The target is a VapC family toxin from a *Paracoccus* type II toxin-antitoxin system.

Target sequence: MTPVLVDSDILIDIATDHPRCGKAAAAALLSAGQGARLIVNPLILAELSLALGRIEALEAVLPGDLFRREALPWPAAFLAGRALRAGTARDGRAGLVDLCIGAHAAVRGYRLLTRQPWRYRAAFPRLGLLHP

Starting nanobody, numbered sequentially along its chain: QVQLVETGGGLVQPGGSLKLSCAASGSPISSFLLGWYRQAPGKQRELVATMLGVRSFYSEDSVKGRFTISRDNAKNTVYLQMNSLKPEDTAVYYCNALSFSRGPQNYWGQGTQVTVSS

All structures and outcomes here are computed, not measured in the lab.

Would a design with R55S and F100Y outcompete the starting nanobody? No, it is predicted to lose. In the original, Arg55 in CDR2 hydrogen-bonds to the backbone of target Ala15, while Phe100 in CDR3 rests against target Gly33, Leu38 and Leu66. The variant has no reliable modelled fit, so neither edit can be singled out. The start remains the working design.

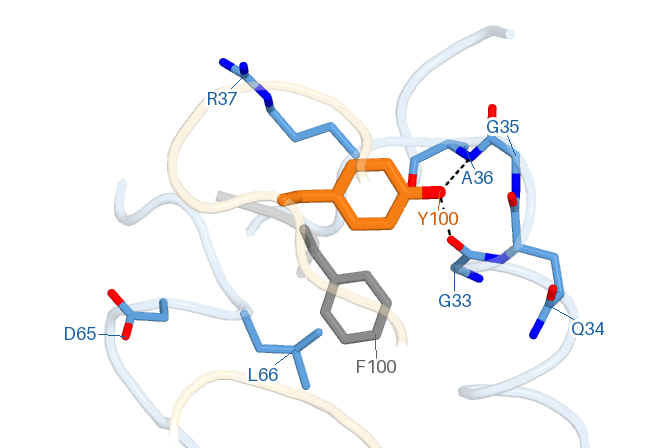
F100Y near target Gly33, Arg37 and Leu66, with the old side chain gray, the new one orange and target residues blue. Throughout, dashed lines are the polar contacts of just the one model drawn; the text counts only contacts that most of the models share.

How do S31R, N96S and P104Q affect binding? They are predicted to impair it. The binder's Ser31 in CDR1 and Asn96 in CDR3 only graze the target, whereas its Pro104 lies against target Gly35 and Ala36. Losing a rigid proline might loosen CDR3, but the new complex is too uncertain to tell.

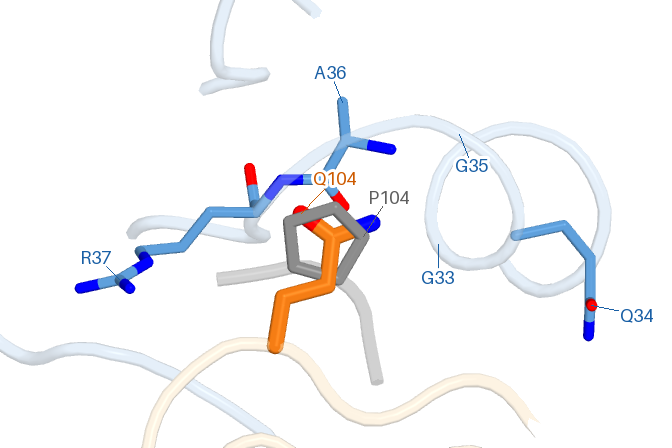
P104Q beside target Gln34, Gly35 and Ala36.

Does a design with L52G, S101A and P104G bind more tightly than the working design? No, the prediction is weaker binding. These edits remove the CDR2 leucine touching target Ile14, the hydroxyl bonding to the backbone of target Asp65, and the CDR3 proline. No dependable pose emerges, perhaps because glycines offer less surface and more flexibility.

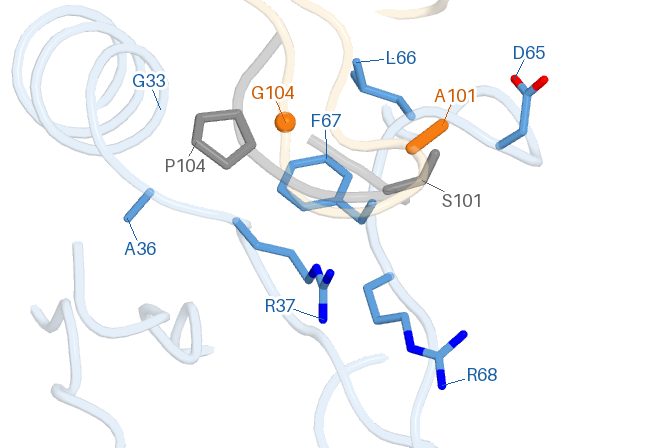
S101A and P104G, overlaid on the earlier pose, near target Ala36, Asp65 and Phe67.

Would S99A with S101R beat the working design? No, it would be expected to lose. Binder Ser99 only brushes target Leu66, but Ser101 pairs backbones with that leucine and sits against target Phe67. Arginine may be too bulky there, though the variant cannot be placed with confidence.

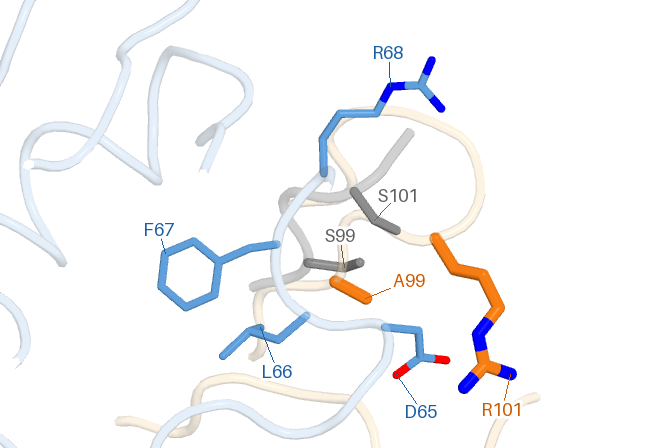
S99A and S101R, overlaid on the earlier pose, beside target Asp65, Leu66 and Phe67.

What do R55S and N106S do to binding? Predicted binding gets worse. The binder gives up the arginine that reaches target Ala15 and shortens a CDR3 residue that hardly meets target Gln34. Without a trustworthy pose, the cause stays open.

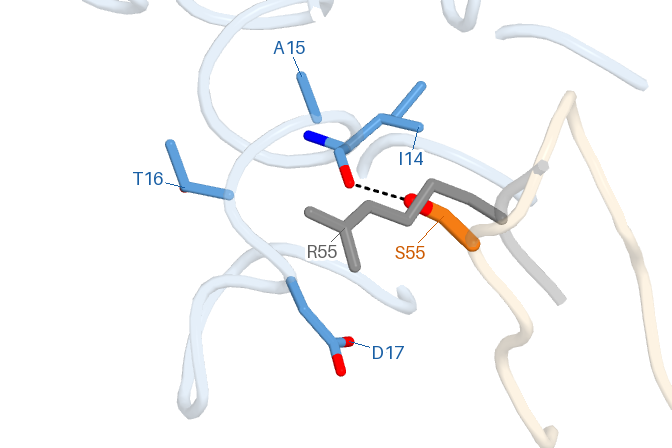
R55S near target Ile14, Ala15 and Asp17.

Do F57K, S59T and G103S tighten binding? No, they are computed to loosen it. In CDR2, Phe57 covers target Ile14, Gly22, Lys23 and Ala26, and the backbone of Ser59 bonds to that same lysine. Binder Gly103 only skims target Arg37. Trading an aromatic ring for a positive charge beside target Lys23 is a plausible culprit, but the edits come together and the new pose is unresolved.

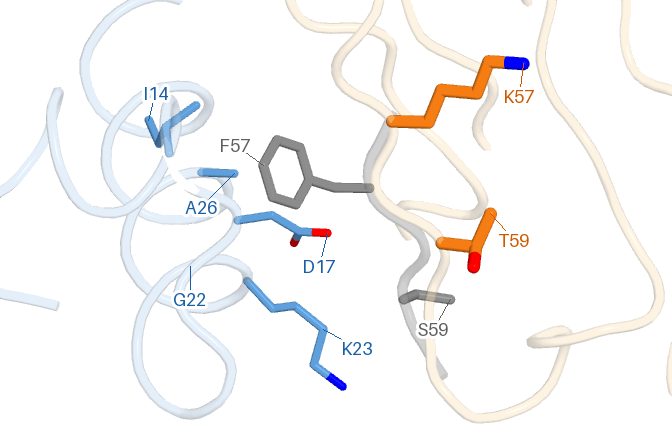
F57K and S59T, overlaid on the earlier pose, near target Ile14, Lys23 and Ala26.

Would S101R alone outcompete the working design? No, it is predicted to fall behind, so this edit is harmful even without S99A. It removes the serine hydroxyl that bonds to the backbone of target Asp65, and no convincing fit results. The long side chain may disturb how the loop sits.

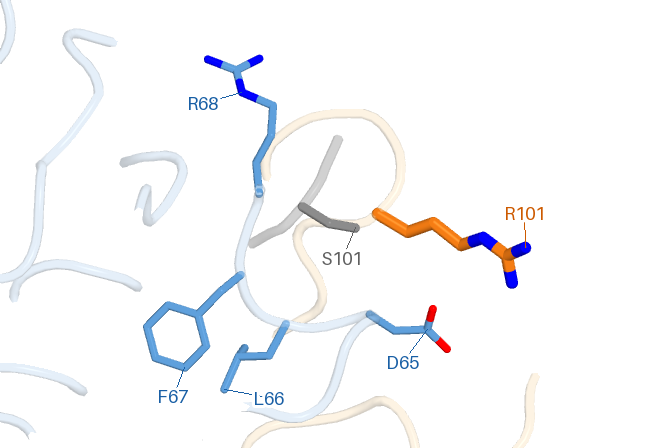
S101R beside target Asp65, Leu66, Phe67 and Arg68.

How does binding respond to L33Y and L52I? It is predicted to improve greatly. In CDR1, Leu33 touches target Leu30, whereas Tyr33 reaches target Leu29, Val61, Leu66 and Phe67 and hydrogen-bonds to the backbone of Val61. Tyrosine suits such a patch, offering a ring to the greasy side chains and a hydroxyl to the backbone.

In CDR2, Ile52 keeps the contact with target Ile14 and adds Ala26 and Leu30, while the binder's framework Leu47 lets go of Leu30. Either edit, or both, could account for the gain. The pair enters the working design.

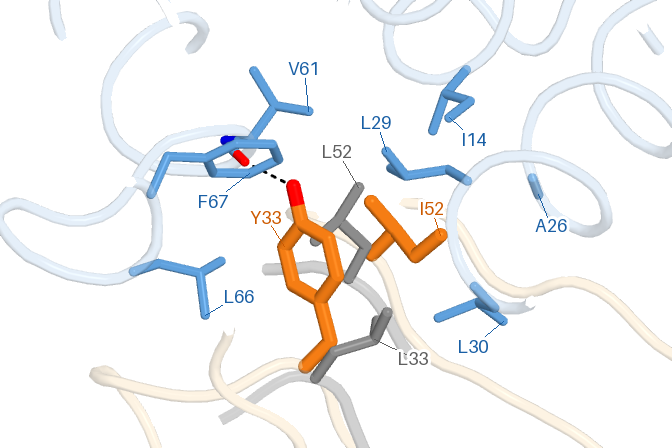
L33Y and L52I among target Ile14, Leu29, Leu30, Val61 and Phe67.

Does adding S30D and F100W give a tighter binder? No, modelled binding is far weaker, and both are dropped. Binder Ser30 scarcely meets target Pro63, but Phe100 nestles among target Gly33, Leu38, Leu66 and Phe67, pairing backbones with the leucines. Tryptophan may be too large for that arrangement, although there is no reliable pose to check and the aspartate could contribute.

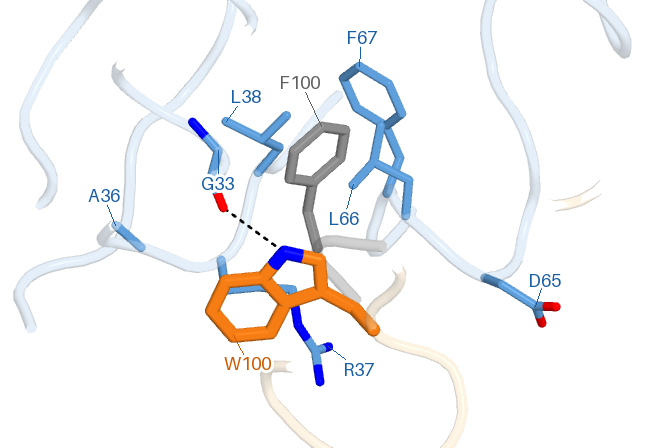
F100W near target Gly33, Leu38, Leu66 and Phe67.

Would R55S, S99A and N106S together outcompete the working design? Yes, they are predicted to, and all three are kept. Where Arg55 contacts target Ala15 and Asp17, Ser55 hydrogen-bonds to the backbone of target Ile14. Ser106 retains the hydrogen bond that Asn106 now makes to target Gln34 and also settles against it. Ala99 stays marginal.

Elsewhere, binder Tyr33 gains target Leu30 and Pro63, binder Leu47 returns to Leu30, and binder Phe100 loses some contacts. Each of these edits has appeared in a losing design, so their value seems to depend on the surrounding sequence, perhaps on having Tyr33 and Ile52 in place.

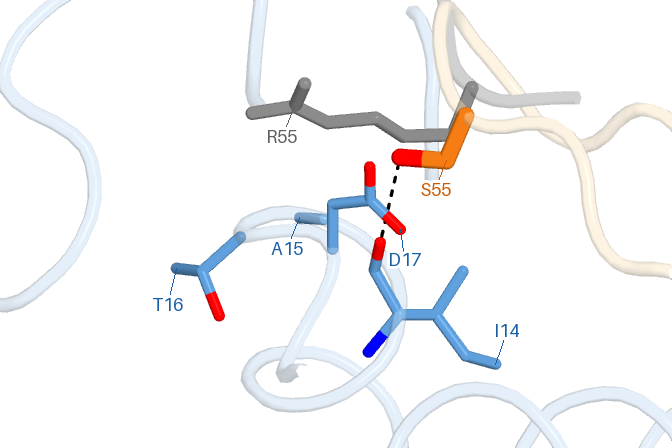
R55S beside target Ile14, Ala15, Thr16 and Asp17.

What is the effect of L98Y with F100L? Predicted binding is severely impaired, so neither stays. Binder Leu98 fits among target Leu30, Gly33, Gln34 and Leu66, and Phe100 now leans on target Asp65. Tyrosine might crowd the first site while leucine underfills the second, but the variant's placement is too uncertain to confirm either idea.

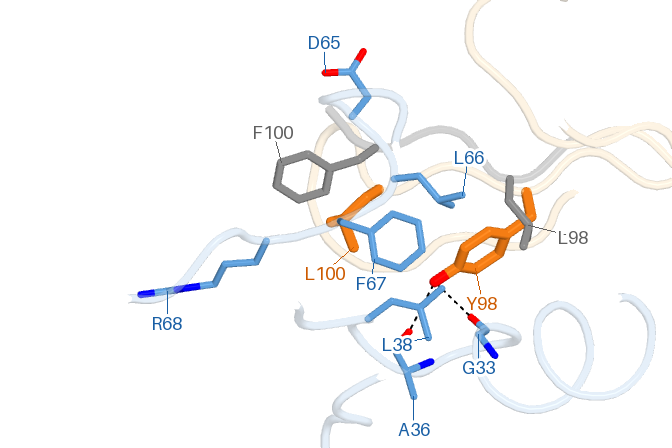
L98Y and F100L near target Gly33, Leu38, Asp65 and Leu66.

Does T50Y make the working design bind more tightly? Yes, according to the prediction, and it is carried forward. This CDR2 position touches target Leu30 both before and after, and a ring may cover that leucine better than threonine can. The benefit could also be indirect: binder Gly103 gains a backbone hydrogen bond to target Arg37, while binder Gln105 meets target Gly33 and bonds to the backbone of Leu38. Some contacts go, including that of binder Leu98 with target Leu66.

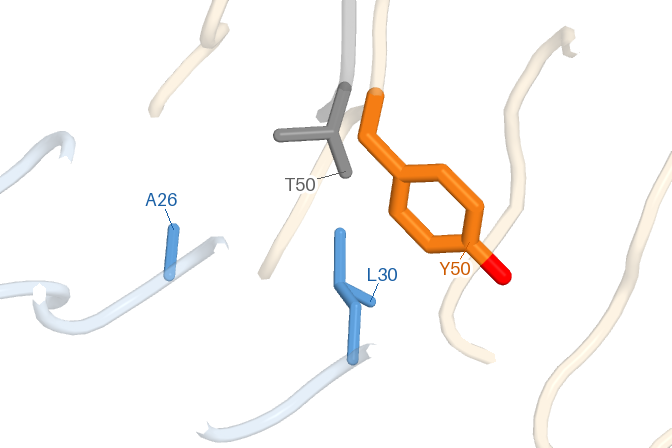
T50Y beside target Ala26 and Leu30.

Would F100Y on its own beat the working design? No, it is expected to lose and is set aside. Tyr100 still lies against target Arg37 and Leu66 and pairs backbones with Asp65, but no longer packs against that aspartate. The newly gained contacts of binder Gly103 and Gln105 also vanish, suggesting that the extra hydroxyl unsettles CDR3.

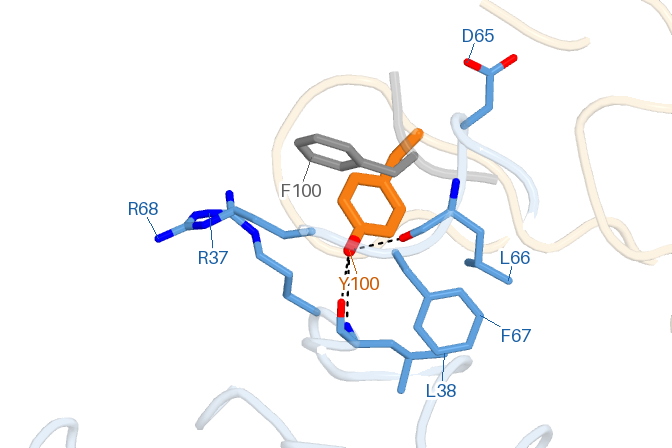
F100Y near target Arg37, Leu38, Asp65 and Leu66.

How does S55Y change binding? It is predicted to weaken it, so serine stays. Tyrosine moves the hydrogen bond from the backbone of target Ile14 to that of Ala15, and rests on target Ala15 and Ala60. Meanwhile, binder Phe57 loses target Gly22. The ring may gain its contacts at a neighbour's expense.

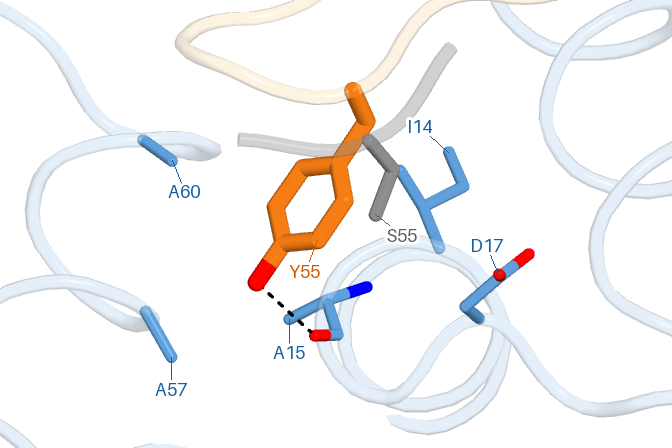
S55Y near target Ile14, Ala15 and Ala60.

Does S101R tighten binding in the present working design? No, computed binding is again weaker, and the edit is left out. Ser101 now has no consistent partner, while Arg101 forms a salt bridge with target Asp65. However, binder Tyr33 loses target Phe67, and binder Phe100 loses its packing against Asp65. Those losses may outweigh the charge pair and the other new contacts.

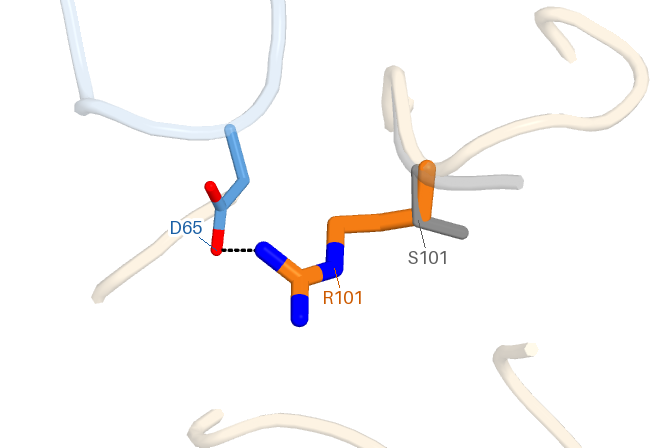
S101R beside target Asp65.

The best design overall carries L33Y, T50Y, L52I, R55S, S99A and N106S, and is predicted to bind far better than the start.

Its sequence: QVQLVETGGGLVQPGGSLKLSCAASGSPISSFYLGWYRQAPGKQRELVAYMIGVSSFYSEDSVKGRFTISRDNAKNTVYLQMNSLKPEDTAVYYCNALAFSRGPQSYWGQGTQVTVSS

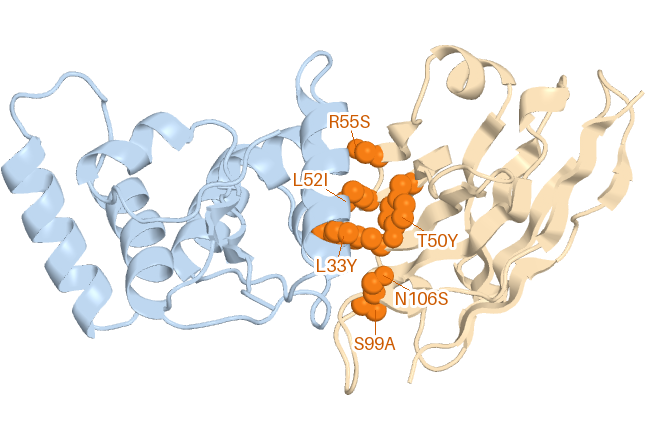
The final complex, with the target pale blue, the binder pale orange and side chains that differ from the start as orange spheres.

Against this target, the predictions favor covering hydrophobic surface while hydrogen-bonding to exposed backbone. Binder Tyr33 does both around target Val61, Pro63, Leu66 and Phe67. The binder's Leu47, Tyr50, Ile52 and Phe57 supply aliphatic and aromatic cover for target Ile14, Ala26 and Leu30. With Tyr33 and Ile52 present, small polar serines suit binder positions 55 and 106, bonding to target Ile14 and Gln34 respectively. In CDR3, the favored arrangement keeps hydrophobic Leu98 and Phe100, with Gly103 and Gln105 adding hydrogen bonds around target Arg37 and Leu38.

The predictions disfavor arginine at binder position 101 and tyrosine at 55 or 100. Other replacements of binder Phe100, and changes to Phe57, Leu98 or Pro104, also merit caution, though they are tested only alongside other edits. A new contact appears to help most when it leaves the important neighbouring ones intact.